# Fitting a nanobody to an NTF2 family protein

How does a binder grip a surface where small, weakly water-repelling side chains lie among charged ones? This site, on a nuclear transport factor 2 family protein from Burkholderiales, mixes alanine, valine and threonine with several acids and an arginine, across helices and neighbouring loops. A binder has to cover the nonpolar patches without stranding the polar groups. All structures and binding changes described here come from computation, not experiment.

Target sequence: MSPKEIVEAWHVTWRTDVAEANKLYLAENVKVLLPGAKAVVGWEAANAHFLRVAAGLNAQTLIMDPAYIVSISEGNKVARRFWLDIESTDGRKCEMFVFNFYIVEDGKIVHFEEHFDTYARAGSTDLSAYRKDHDPKAWIIH

Starting nanobody: QVQLQESGGGLVQAGGSLRLSCAASGSISSSAIVGWYRQAPGKQREFVAISYESILVYAGSVKGRFTISRDNAKNTVYLQMNSLEPEDTAVYYCNVIQKNSQYWGQGTQVTVSA

Residues are numbered sequentially along each chain, not by an antibody scheme. Each variant changes the nanobody and is compared with the template, the best design so far.

## The binding loops

The first variant changes leucine 56 to threonine, valine 57 to isoleucine and serine 101 to lysine, and is predicted to bind worse. In the template, Val57 rests against target Ala9 and Tyr25, Ser101 grazes target Ile63, and Leu56 has no lasting partner. The variant cannot be placed reliably. Isoleucine may crowd position 57, but any of the changes could be responsible.

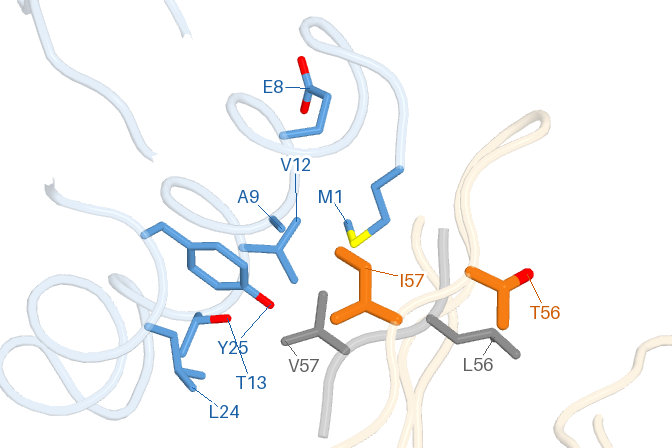
Valine 57 to isoleucine and leucine 56 to threonine near target Ala9 and Tyr25, with old side chains gray, new ones orange and target residues blue. Each close-up shows one of several predicted models, with close polar atoms joined by dashes; the description keeps to bonds found in a majority of the models.

Serine 30 to threonine, valine 57 to proline and asparagine 100 to serine together also give worse predicted binding. Ser30 has no steady partner, whereas Asn100 hydrogen-bonds through its backbone to target Asp65. Proline restricts the backbone and could distort CDR2, although without a dependable pose the cause stays open.

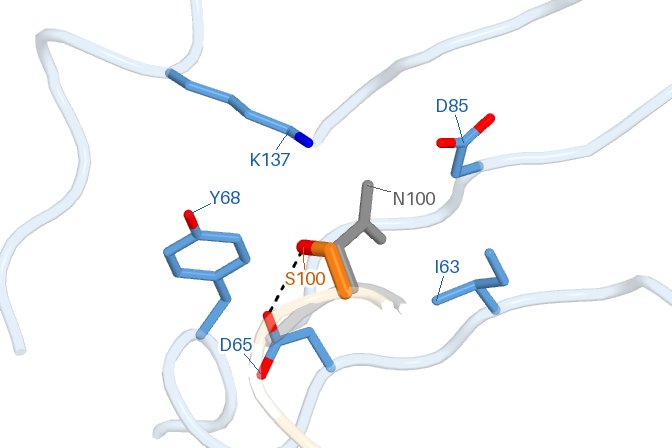
Asparagine 100 to serine, with target Ile63, Asp65 and Tyr68.

## The base of CDR3 and the borders of the site

With asparagine 95 to leucine, the nanobody is predicted to bind better. Asn95 only brushes target Arg15, while Leu95 sits against target Thr16. The nanobody's Tyr37 gains hydrogen bonds to Thr16, including its backbone, though Ile33 loses target Pro66. Threonine has both a methyl and a hydroxyl group, so a nonpolar neighbour alongside a hydrogen-bonding one plausibly suits it. This variant becomes the template.

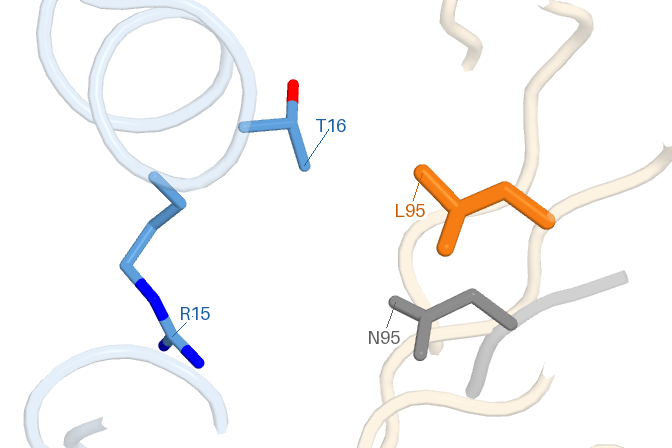
Asparagine 95 to leucine, with target Arg15 and Thr16.

Alanine 59 to phenylalanine is predicted to bind far worse. Ala59 lies at the fringe, just reaching target Glu20, and the variant has no trustworthy pose. A large nonpolar ring probably fits poorly beside this acid.

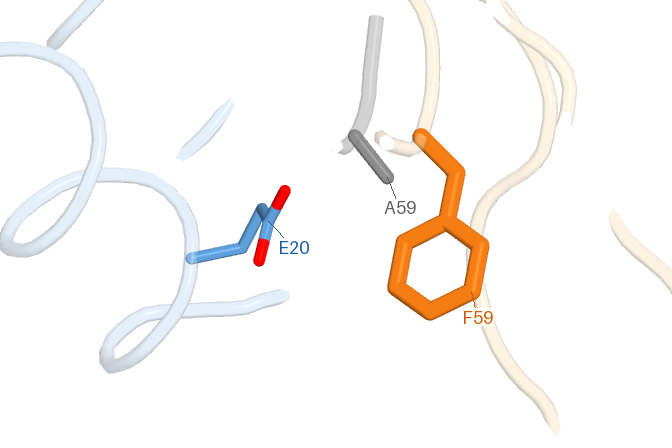
Alanine 59 to phenylalanine, with target Glu20.

Changing isoleucine 55 to histidine makes predicted binding much worse. Ile55 nestles among target Glu5, Glu8 and Ala9, where it can cover the alanine and the hydrocarbon stems of the glutamates. No reliable arrangement emerges for histidine, whose flat, polar ring seems a poor substitute despite the nearby acids.

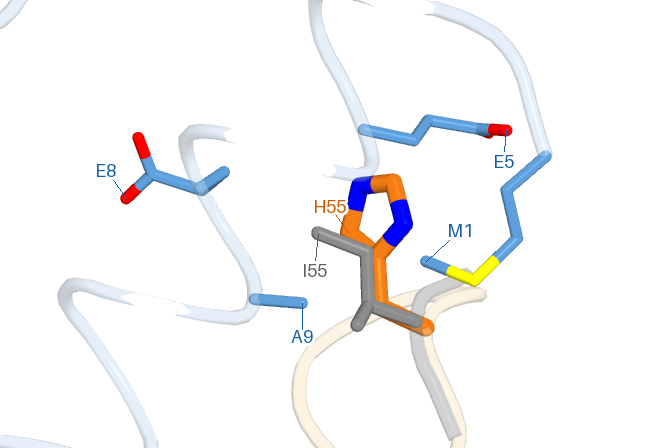
Isoleucine 55 to histidine, overlaid on the template's pose near target Glu5, Glu8 and Ala9.

For serine 101 to histidine, the prediction is worse binding. Ser101 has no steady contact in this template, and the variant's placement is uncertain, so the contacts offer no explanation. As with the earlier lysine, a larger side chain might disturb CDR3.

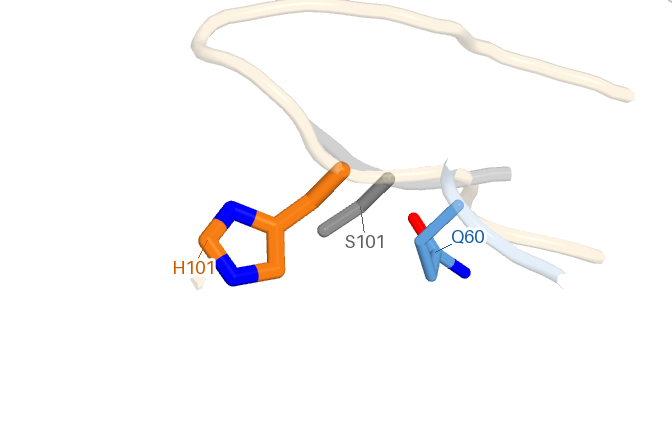
Serine 101 to histidine, with target Gln60.

Serine 54 to arginine is likewise predicted to bind worse. Ser54, hydrogen-bonded to target Glu5 in the starting design, now only skims it. Arginine could in principle form a salt bridge there, but no credible pose results. Opposite charges apparently need a suitable geometry as well as proximity.

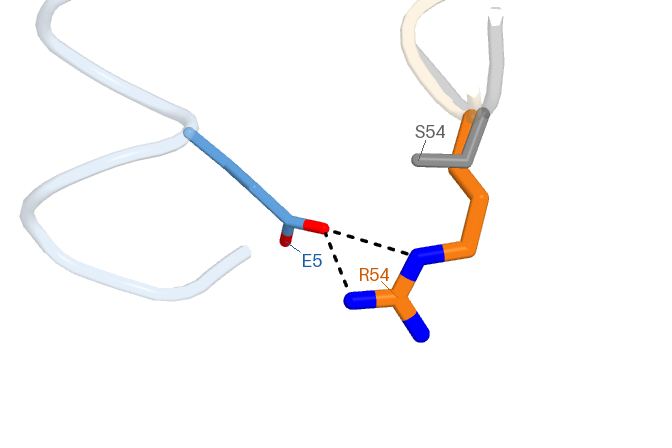
Serine 54 to arginine, with target Glu5.

## Along CDR2

Tyrosine 58 to threonine leaves predicted binding about the same. Both side chains make only glancing contact with target Leu24, suggesting that the ring contributes little. The template keeps its tyrosine.

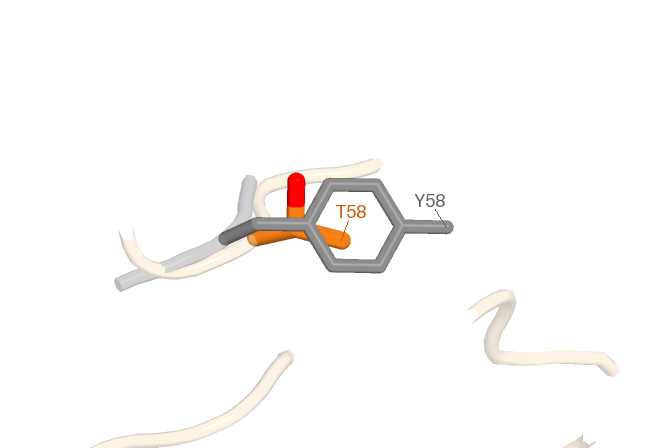
Tyrosine 58 to threonine, with no target residue close enough to draw.

The variant with glutamate 53 to threonine is predicted to bind far better. Either residue scarcely reaches target Pro66, so direct contact does not explain the result. Elsewhere, the nanobody's Tyr52 gains contact with target Met64, while Tyr37 loses its packing against target Thr16 and Phe47 loses target Asp17. A shorter, uncharged side chain may ease repulsion from this acidic surface and let CDR2 settle. Thr53 is carried forward.

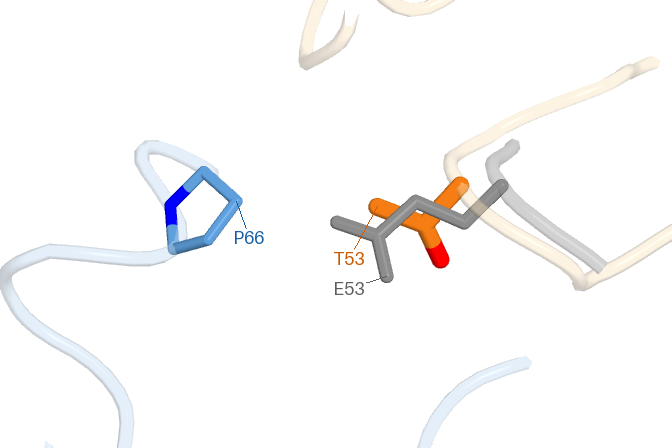
Glutamate 53 to threonine, with target Pro66.

Combining threonine 53 to glutamine, isoleucine 55 to leucine and glutamine 102 to arginine yields worse predicted binding. Gln53 remains marginal to target Pro66, and Leu55 keeps target Glu5 and Glu8 but loses Ala9. Arg102 turns a faint contact with target Arg15 into a hydrogen bond to its backbone, while bringing like charges together. The nanobody's Ile97 gains target Thr16, and Ile33 loses target Met64. Poorer coverage of Ala9 is one possible cause, but the changes cannot be separated.

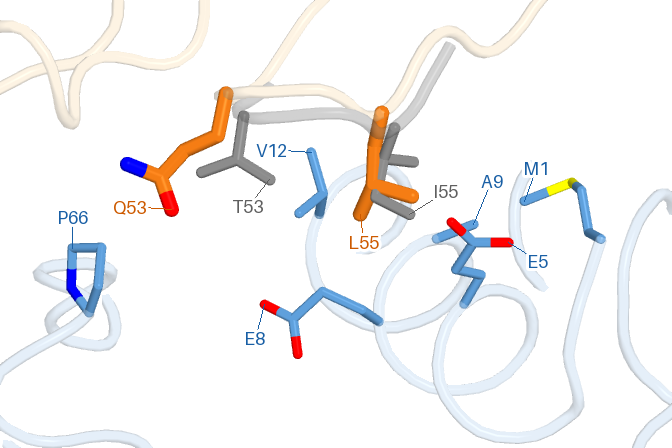
Isoleucine 55 to leucine and threonine 53 to glutamine, with target Glu5, Glu8, Ala9 and Pro66.

Isoleucine 55 to valine, tyrosine 58 to serine and alanine 59 to asparagine, made together, are predicted to bind far worse. The model cannot settle on a pose. Since position 58 tolerates threonine, suspicion falls more on valine, which may underfill the space by target Glu5, Glu8 and Ala9, or on asparagine, which adds bulk beside target Glu20.

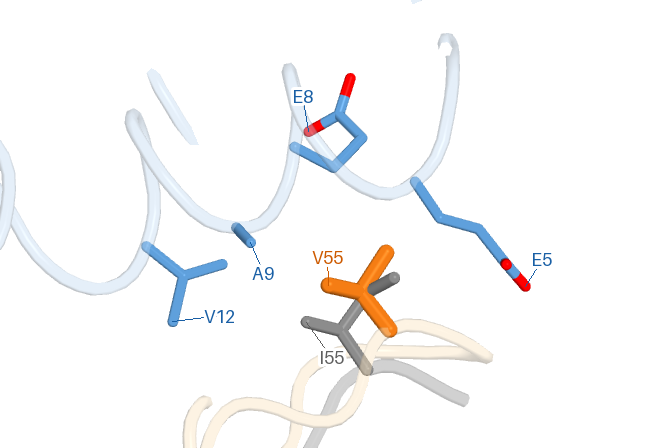
Isoleucine 55 to valine, with target Glu5, Glu8, Ala9 and Val12.

## Around the target loop, from Thr61 to Pro66

A variant with serine 31 to phenylalanine, valine 34 to methionine and lysine 99 to glycine is predicted to bind better. Ser31 meets only target Pro66, whereas Phe31 spans Asp65 and Pro66, and aromatic rings often pair well with proline. Lys99 has no steady contact by this stage, but Gly99 hydrogen-bonds through its backbone to target Arg15. Position 34 has no lasting partner before or after. The nanobody's Ile33 and Ile97 also gain target Thr16, and Phe47 gains target Thr13. The credit is shared, and all three changes enter the template.

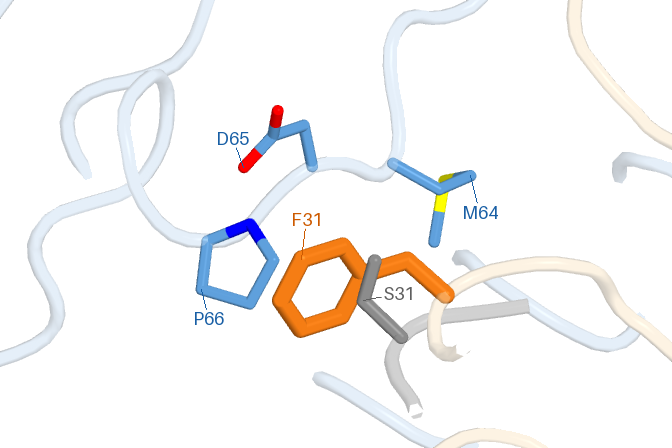
Serine 31 to phenylalanine, with target Met64, Asp65 and Pro66.

Predicted binding is far worse with tyrosine 52 to arginine. Tyr52 lies against target Glu8, Val12 and Met64 and hydrogen-bonds to the Met64 backbone, linking helix and loop. The arginine variant finds no convincing placement. A flexible, charged chain presumably cannot replace a rigid ring that covers nonpolar surface while presenting a hydroxyl.

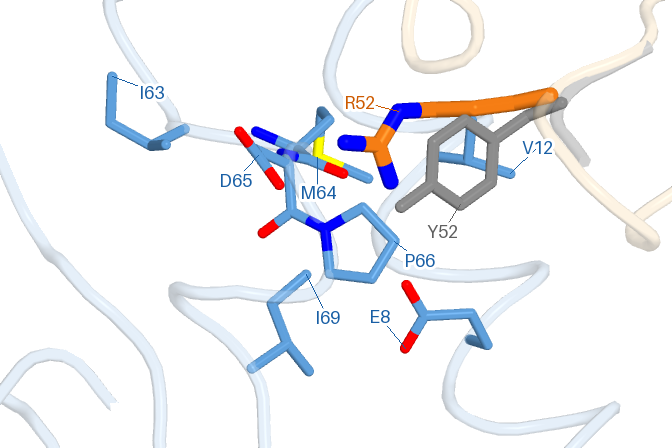
Tyrosine 52 to arginine, overlaid on the template's pose near target Glu8, Val12 and Met64.

Glycine 99 to alanine makes no clear difference to predicted binding. The backbone hydrogen bond to target Arg15 disappears, and Ala99 lightly brushes target Leu62. That bond therefore seems dispensable. The template retains glycine.

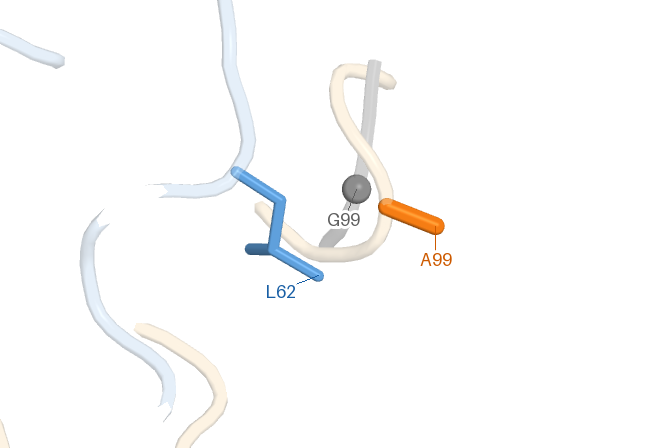
Glycine 99 to alanine, with target Leu62.

Phenylalanine 31 to leucine, tyrosine 58 to phenylalanine and asparagine 100 to aspartate give a variant predicted to bind worse. Leu31 still meets target Asp65 and Pro66, and Phe58 stays peripheral to target Leu24. Asp100 keeps the asparagine's contact with target Thr61 and adds a hydrogen bond to it. The contacts alone do not explain the loss, which might reflect the missing ring at position 31 or the added negative charge.

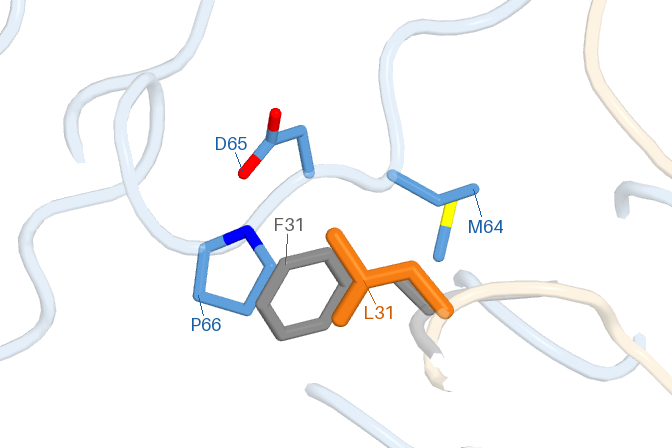
Phenylalanine 31 to leucine, with target Met64, Asp65 and Pro66.

## The resulting interface

The best design carries Phe31, Met34, Thr53, Leu95 and Gly99. It is predicted to bind far better than the starting nanobody, with a confidently modelled interface.

Final nanobody: QVQLQESGGGLVQAGGSLRLSCAASGSISSFAIMGWYRQAPGKQREFVAISYTSILVYAGSVKGRFTISRDNAKNTVYLQMNSLEPEDTAVYYCLVIQGNSQYWGQGTQVTVSA

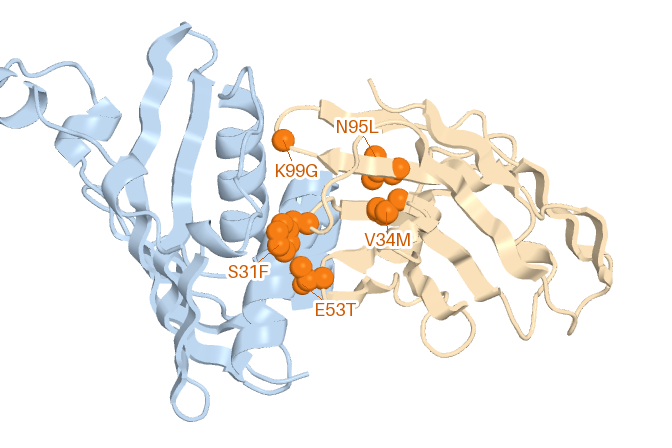
The whole final complex, with the target pale blue, the nanobody pale orange and side chains that differ from the start as orange spheres.

## What this target wants

The predictions favor nonpolar coverage of the target's helical face. The nanobody's Ile33, Ile50, Leu95 and Ile97 gather around target Thr16, with the isoleucines also reaching Val12, Thr13 or Arg15. Ile55 and Val57 cover target Ala9, and Phe47 lies against target Thr13 and Glu20. Every variant that alters position 55 or 57 fares worse, although only histidine 55 is tested alone.

Tyrosines supply hydrogen bonds within this packing: Tyr52 to the backbone of target Met64, and Tyr37 to target Thr16 and Asp17. At the rim, the predictions favor a short, neutral residue at nanobody position 53 and, less certainly, an aromatic ring at 31 over target Pro66. Positions 58 and 99 show some tolerance.

They disfavor bulk at nanobody positions 59 and 101, and arginine at 52 or 54 despite the neighbouring acids. Overall, this acidic site appears to reward well-fitted, uncharged side chains more than added positive charge.